Nanobody substitutions against a RelE/ParE family toxin

An arginine, long and positively charged, sits on a helix of the target with a leucine and a tyrosine about a turn to either side. The target is a RelE/ParE family toxin from a type II toxin-antitoxin system, and the binder is a nanobody. All structures and binding effects here are computed, reflecting a model's judgment of the interface rather than any measurement.

Target sequence: MWEVKVGKDVLKRAEKLPPANRKKLLEFIRGLYVTPFPQGFDVVPVKGKKAKKFGKRGVYRVRIGDYRLIYTVNWEDRIISLVELNPRGRAYK

Starting nanobody: QVQLQESGGGLVQAGGSLRLSCKASGISLSSSLTTWYRQAPGKERELVALIQPGGVTLTVDSVKGRFTISRDNVQNTVYLEMNNLKPEDTAVYYCNALSSSRGAEYWGQGTQVTVSS

Predicted structure:
């Protein structure tokens, strides 16, 4: 059982998502109350400079349709924080 | 036994207001993710608004500024205040709760909102 917090920027962007992406985001959020890694979602760790700004928390990224959600996991306090929701920035490599 | 009971729906003219209630028993909405959905005839059920245990809310763009979700922890009830109603708001409105204490999802039976032009 986890506490899930939604940052103000994520909240604003989530309100404007296309309906299918909102549904998928809601499914993911509901899953996070049970586990930091809900089944059926492609979660990957975030590393490097972006991860360092969150200290010792685990930093993860999940794809929600054409968007990426960045969230942090505080294992000690059992808190998950949704911190960024952005369009996928890179489709090349 | 867990139960969500919606109420407050009805027939209203465009521009009017309604306040929907979702009263819970068997779970605490103060520790749940509570969501209002609606389903218009021939359409998929869609999210309208949600409120987290900590009180943070999300409202979809189509109803922003017109609908407000809130919670009364003493009455164990979540509300949807609907103002400046439009015919496109006509739907069955459902309360959904994702209970952290139960690890389970619950649905109410729905309440009809009909907005005439």
């Amino acid at each position: 059982m986890w506490e899930v917090k939604v940052g103000k920027d994520v909240l604003k962007r989530a309100e404007k998502l296309p309906p299918a992406n909102r549904k998928k985001l809601l499914e993911f959020i509901r899953g996070l109350y049970v586990t930091p890694f809900p089944q059926g979602f492609d979660v990957v760790p975030v590393k490097g400079k972006k991860a360092k700004k969150f200290g010792k928390r685990g930093v993860y990224r999940v794809r929600i349709g054409d968007y990426r959600l960045i969230y942090t996991v505080n294992w000690e306090d059992r808190i998950i924080s949704l911190v960024e929701l952005n369009p996928r920035g890179r489709a090349y490599k | 036994q867990v139960q969500l009971q919606e109420s407050g729906g009805g027939l209203v003219q465009a521009g009017g207001s309604l306040r929907l209630s979702c009263k819970a028993s068997g779970i605490s909405l103060s520790s749940s993710l509570t969501t209002w959905y609606r389903q218009a005839p021939g359409k998929e059920r869609e999210l309208v608004a949600l409120i987290q245990p900590g009180g943070v809310t999300l409202t979809v763009d189509s109803v922003k500024g017109r609908f407000t979700i809130s919670r009364d922890n003493v009455q164990n009830t979540v509300y949807l205040e609907m103002n400046n109603l439009k015919p496109e708001d006509t739907a069955v409105y459902y309360c959904n709760a994702l209970s952290s204490s139960r690890g389970a999802e619950y649905w109410g039976q729905g309440t009809q909102v009909t907005v005439s032009s």

Residues are numbered sequentially along each chain, not by an antibody scheme. Each variant carries one substitution in the parent sequence, meaning the best nanobody so far.

What happens when Leu98 in CDR3 is changed to Trp?

Prediction: The variant scores below the parent sequence. Tryptophan replaces a branched aliphatic side chain with a much larger aromatic one. Neither the starting nanobody nor the variant is placed reliably on the target, so contacts cannot explain the drop.

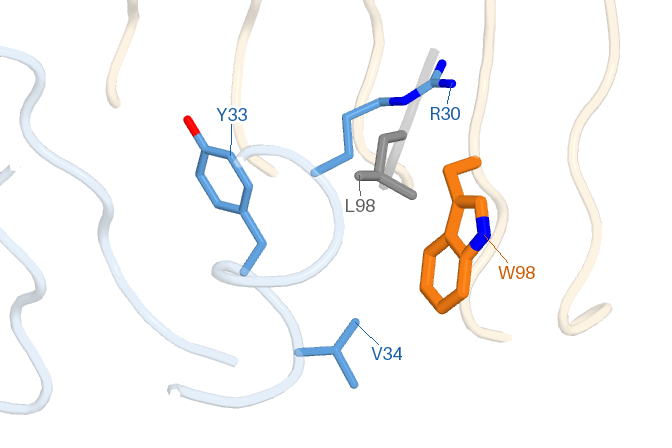
Leu98 to Trp is shown with target Arg30, Tyr33 and Val34, with the old side chain gray, the new one orange and target residues blue. Throughout, dashed lines are the polar contacts of just the one model drawn; some don't hold up in repeat predictions, and the text doesn't count them.

How does Leu98 to Gln fare at the same position?

Prediction: Computed binding goes down. Glutamine is closer to leucine in size but ends in a polar amide. The binding geometry remains uncertain, so the result shows only that leucine is preferred to both replacements. Leu98 stays.

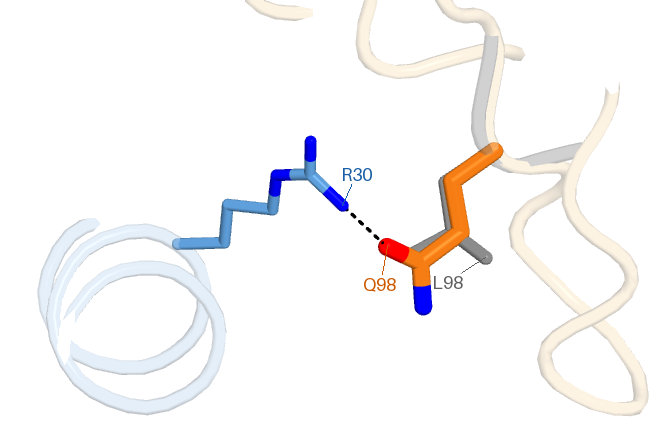
Leu98 to Gln is shown with target Arg30, with the old binder laid onto the new pose.

What does Leu50 to Pro do in CDR2?

Prediction: It is computed to be unfavorable. Proline restricts the backbone and removes its amide hydrogen, which might disturb the nanobody's local structure. That is an inference from general chemistry, since neither sequence yields a dependable complex.

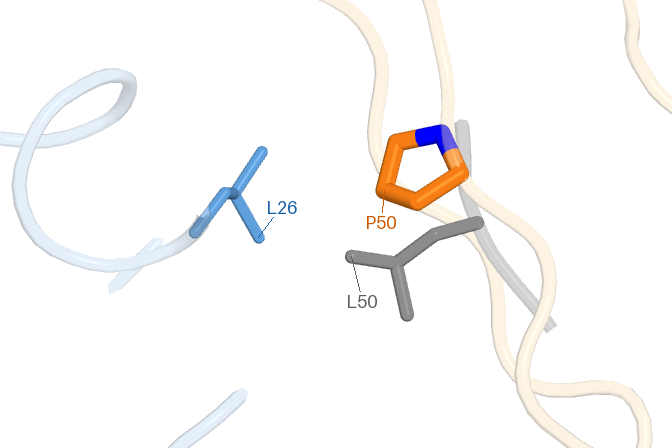
Leu50 to Pro is shown beside target Leu26.

What is the effect of Leu33 to Val in CDR1?

Prediction: This substitution is predicted to destabilize the complex. Valine is still hydrophobic, but it is shorter and branches closer to the backbone. With no trustworthy placement before or after, the loss cannot be traced to a contact.

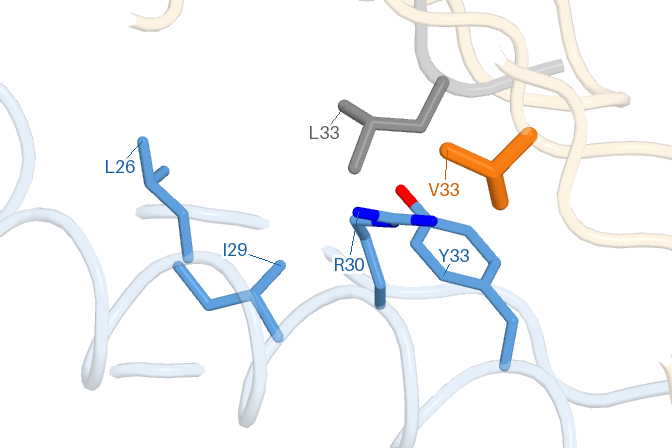
Leu33 to Val appears with target Leu26, Ile29, Arg30 and Tyr33.

What follows from Ser100 to Arg in CDR3?

Prediction: The modelled interface improves, and Arg100 enters the parent sequence. The nanobody now takes a well-defined position, with the arginine resting against target Met1. Its length probably lets it reach a part of the target that serine cannot.

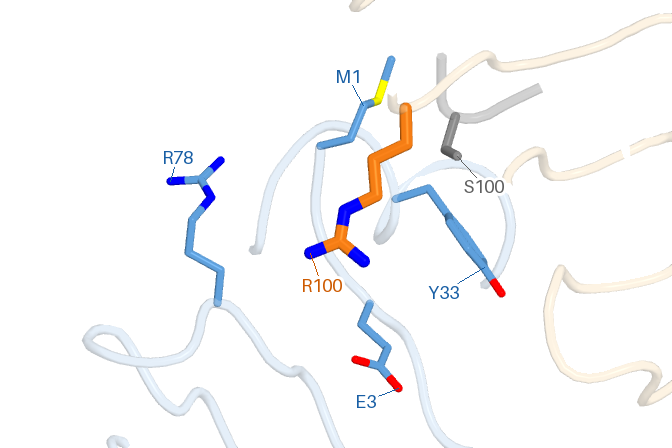
Ser100 to Arg is drawn with target Met1, Glu3, Tyr33 and Arg78.

How does the complex respond to Pro53 to Phe in CDR2?

Prediction: The variant scores below its parent. Pro53 lies against target Tyr33, whereas with phenylalanine the nanobody no longer has a reliable placement. Proline rings often sit well on aromatic side chains, and this one may also hold CDR2 in a useful shape.

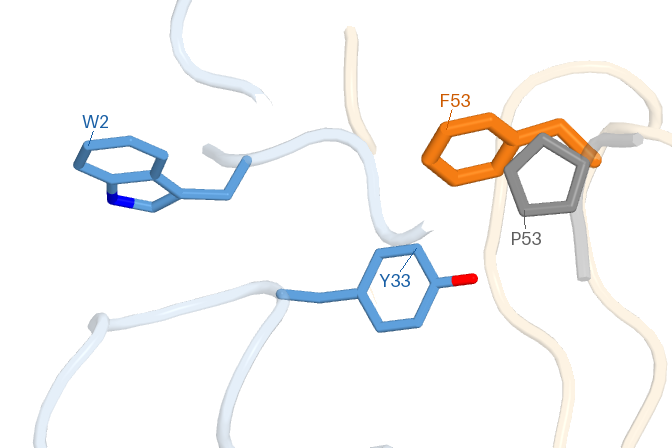
Pro53 to Phe is shown with target Trp2 and Tyr33.

What does Arg100 to Lys do in CDR3?

Prediction: Computed binding is about the same, and Arg100 is retained. Lysine meets target Met1 as arginine does, suggesting that either long, positive side chain can serve. Elsewhere, binder Gln52 loses its hydrogen bond to the backbone of target Val4, at no evident cost.

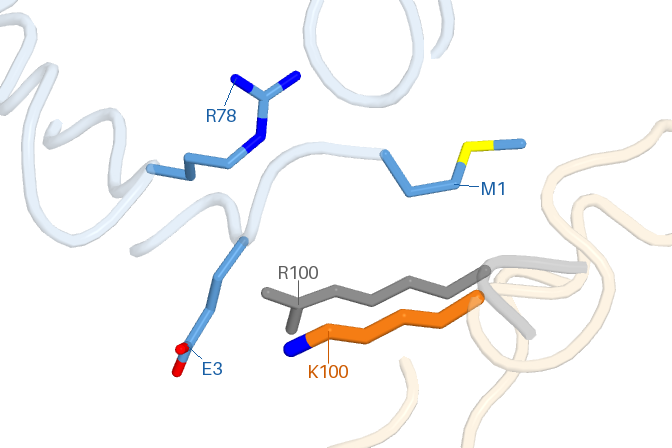
Arg100 to Lys appears with target Met1, Glu3 and Arg78.

What comes of Thr35 to Gln in CDR1?

Prediction: The modelled interface deteriorates sharply. Thr35 only grazes target Arg30, and the glutamine variant has no dependable binding geometry. A longer polar side chain may be hard to accommodate here if its amide finds no hydrogen-bond partner.

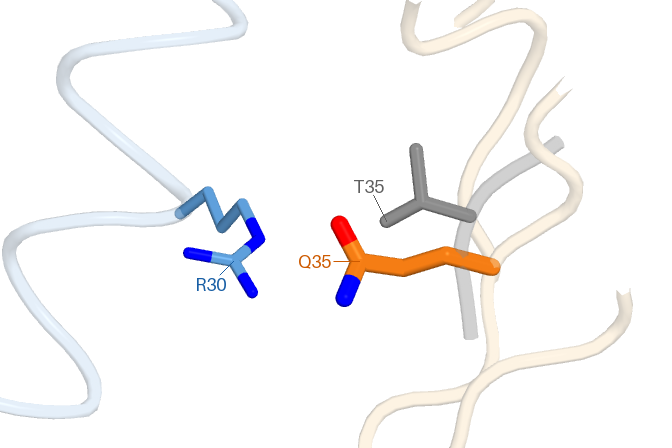
Thr35 to Gln is shown beside target Arg30.

How does Leu33 to Asp in CDR1 compare with the parent sequence?

Prediction: It scores far below it. Leu33 nestles against target Arg30 and Tyr33, while the aspartate variant cannot be placed with confidence. An acid might seem a natural partner for arginine, but this spot appears to need nonpolar contact with the arginine's stem and the tyrosine ring. The earlier valine result suggests that reach matters too.

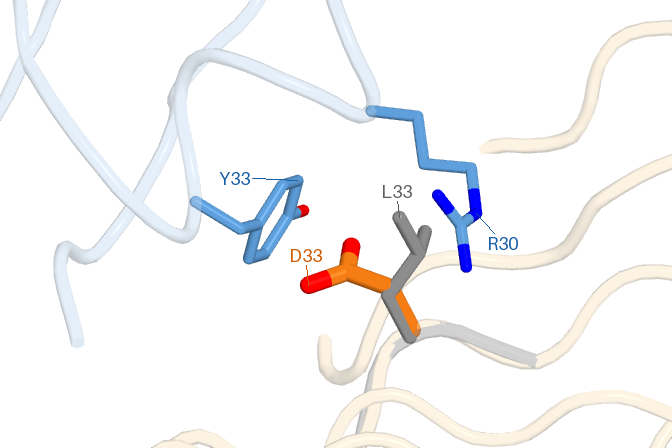
Leu33 to Asp is shown with target Arg30 and Tyr33, with the variant laid onto the earlier design's pose.

What is the effect of Thr59 to Ser in CDR2?

Prediction: Computed binding goes up markedly, and Ser59 is carried forward. Thr59 makes a backbone hydrogen bond to target Arg22, while serine in this model only brushes target Arg22 and Leu26. These contacts do not explain the gain. Removing threonine's methyl group may let the surrounding segment settle better, but that is conjecture.

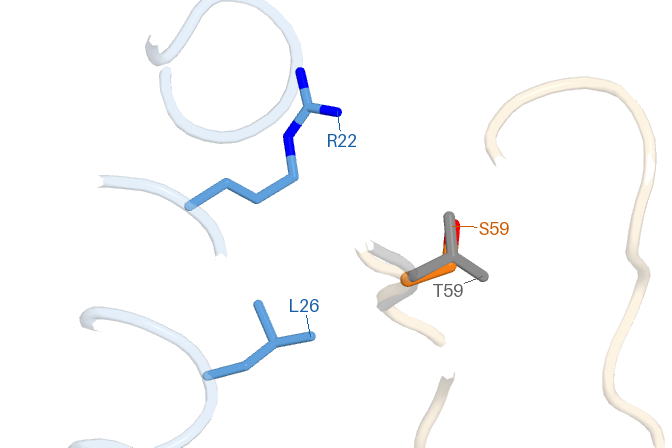
Thr59 to Ser is drawn with target Arg22 and Leu26.

What happens with Ser99 to Ile in CDR3?

Prediction: The substitution is computed to be strongly unfavorable. Ser99 makes only glancing contact with target Met1, and isoleucine leaves the nanobody's position uncertain. The bulky, branched side chain may crowd the site or reshape the loop, so a light contact need not mean spare room.

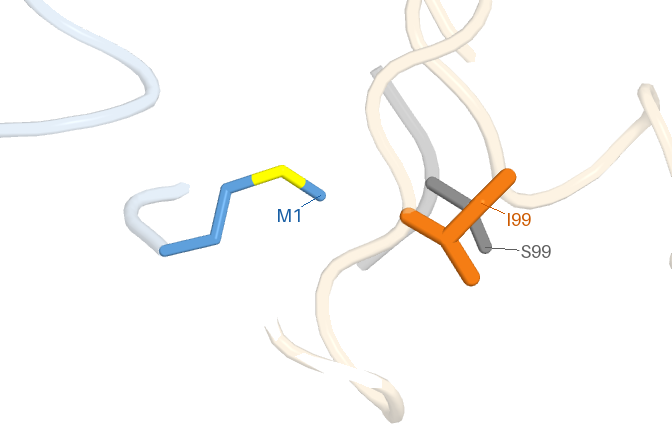
Ser99 to Ile is shown beside target Met1.

How does Gln52 to Phe fare in CDR2?

Prediction: It is predicted to destabilize the complex. Gln52 forms hydrogen bonds with the backbone of target Val4 and with target Tyr33. Phenylalanine cannot make these and instead lies against target Val6, Ile29 and Tyr33. The added hydrophobic contact apparently fails to make up for the polar fit of the slimmer glutamine.

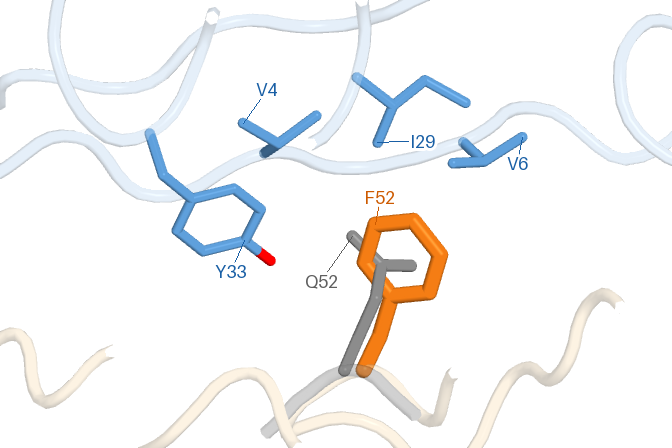
Gln52 to Phe appears with target Val4, Val6, Ile29 and Tyr33.

What does Leu58 to Tyr do in CDR2?

Prediction: Computed binding goes down steeply. Leu58 sits against target Leu11 and Leu26, and tyrosine keeps those contacts while also reaching target Ile29. However, binder Gln52 loses its hydrogen bond to the target Val4 backbone, and binder Leu98 comes away from target Met1. The larger ring may shift the whole nanobody, gaining local contact at the expense of the wider fit.

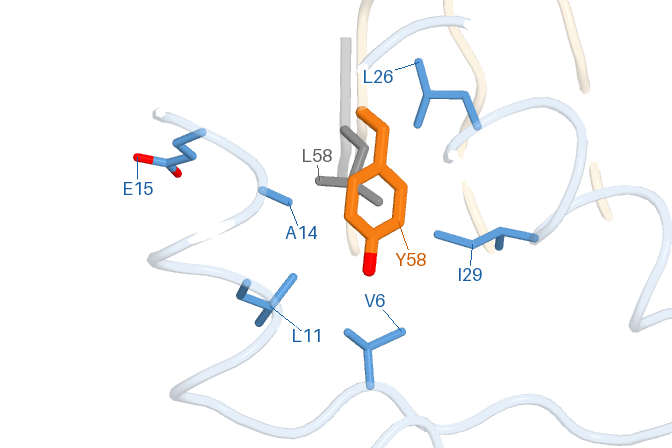
Leu58 to Tyr is shown with target Val6, Leu11, Ala14, Glu15, Leu26 and Ile29.

What follows from Thr35 to Leu in CDR1?

Prediction: This substitution is predicted to stabilize the complex greatly, and Leu35 joins the parent sequence. Leucine presses against target Arg30, which threonine scarcely reaches, although binder Tyr37 gives up its own packing on that arginine. Given the poor result with glutamine, the benefit probably comes from added reach that is also nonpolar.

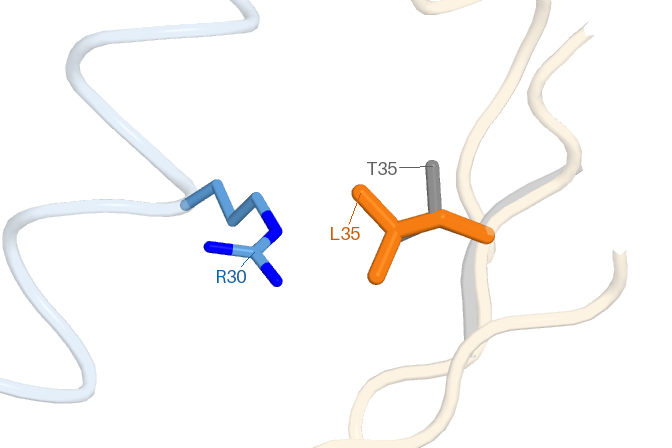
Thr35 to Leu is drawn beside target Arg30.

How does the complex respond to Leu50 to Val in CDR2?

Prediction: The modelled interface deteriorates badly. Leu50 rests on target Leu26, but the shorter valine hardly meets it, and binder Val60 also loses contact with target Lys23. Hydrophobic character alone seems insufficient without leucine's length, a reading that also fits the earlier proline result.

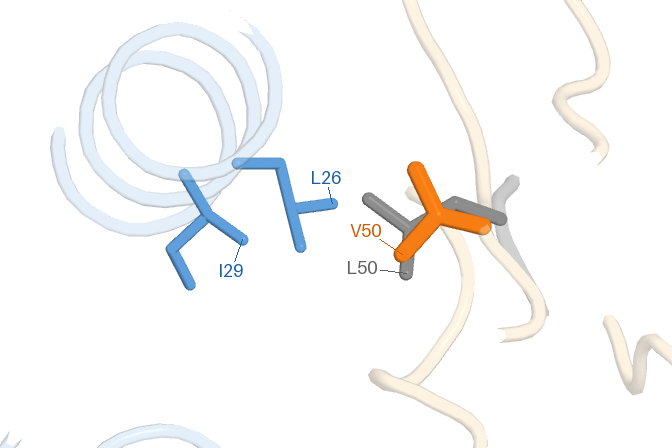
Leu50 to Val appears with target Leu26 and Ile29.

What comes of Ala104 to Arg in CDR3?

Prediction: The variant scores about level with its parent, so Ala104 stays. Both side chains merely skim target Met1, which suggests a peripheral position with room to spare. The salt bridge between binder Glu46 and target Lys23 disappears in this model without a clear overall penalty.

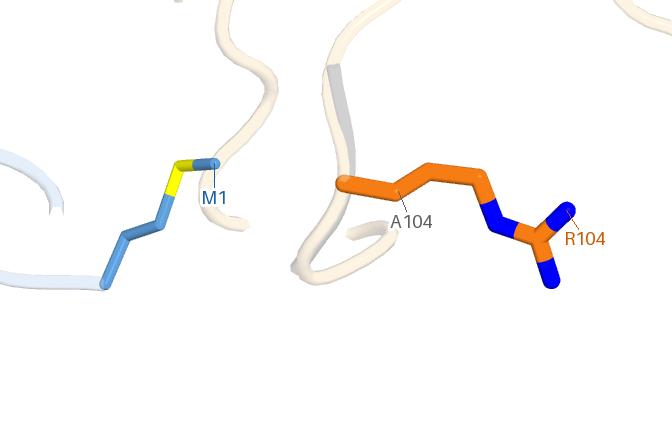
Ala104 to Arg is shown beside target Met1.

What is the effect of Glu105 to Asp in CDR3?

Prediction: Computed binding is essentially unchanged, and Glu105 remains. Either acid forms a salt bridge with target Arg30. The flexible arginine can probably adjust to the shorter aspartate, so the exact length seems unimportant when the charge is kept.

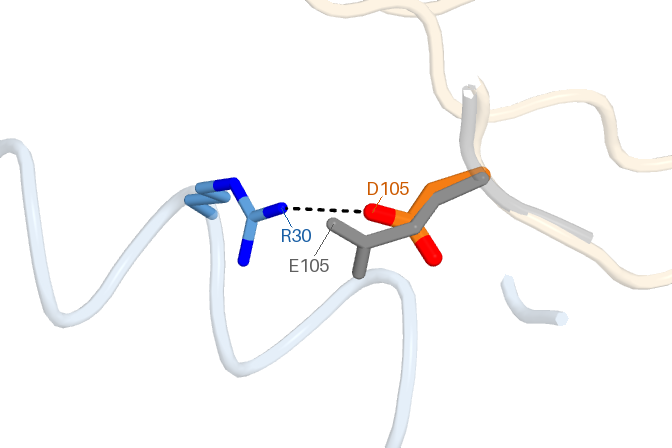
Glu105 to Asp is drawn with target Arg30.

The best design overall combines Ser100 to Arg, Thr59 to Ser and Thr35 to Leu. It scores far above the starting nanobody, and its interface is predicted with confidence.

Final nanobody: QVQLQESGGGLVQAGGSLRLSCKASGISLSSSLTLWYRQAPGKERELVALIQPGGVTLSVDSVKGRFTISRDNVQNTVYLEMNNLKPEDTAVYYCNALSRSRGAEYWGQGTQVTVSS

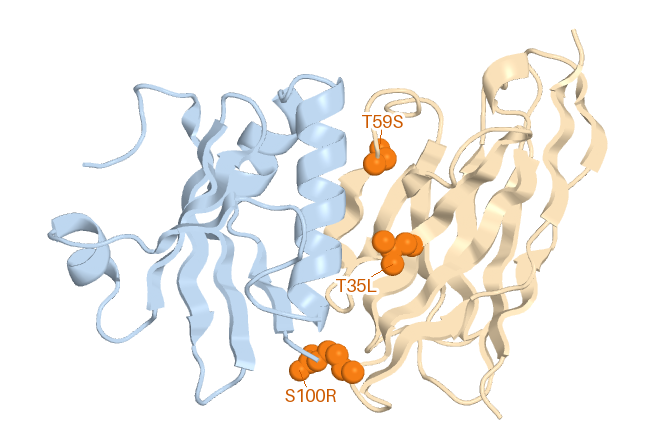
The whole final complex is shown with the target pale blue, the binder pale orange and the substituted side chains Leu35, Ser59 and Arg100 as orange spheres.

What does this target want from a binder?

The predictions favor meeting target Arg30 with both nonpolar and polar partners. In the final model, binder Leu33, Leu35 and Leu98 lie against it, binder Tyr37 and Asn96 hydrogen-bond to it, and binder position 105 supplies an acid, for which Glu or Asp serves. Nearby, binder Leu47, Leu50, Val56 and Leu58 cover the hydrophobic patch formed by target Leu11 and Leu26. Around target Tyr33, the models prefer the amide of binder Gln52 and the compact ring of binder Pro53.

Toward the edges, the predictions favor a long, positive side chain at binder position 100, where arginine forms a salt bridge with target Glu3 in the final model. They also favor serine at binder positions 99 and 59, the latter showing a backbone hydrogen bond to target Arg22 in that model. Framework residues Glu46, Val60, Asp61 and Lys64 extend the interface over target Glu15, Pro19 and Lys23, though no variant tests them, and binder Lys64 sits near the like charge of target Arg22.

The predictions argue against shortening binder Leu33 or Leu50, placing Asp at 33 or Gln at 35 or 98, enlarging Ser99 to Ile, and introducing aromatic rings at 52, 53, 58 or 98. Across the center of this site, they favor leucine-sized hydrophobic side chains, long enough to reach the target and small enough to preserve the surrounding fit.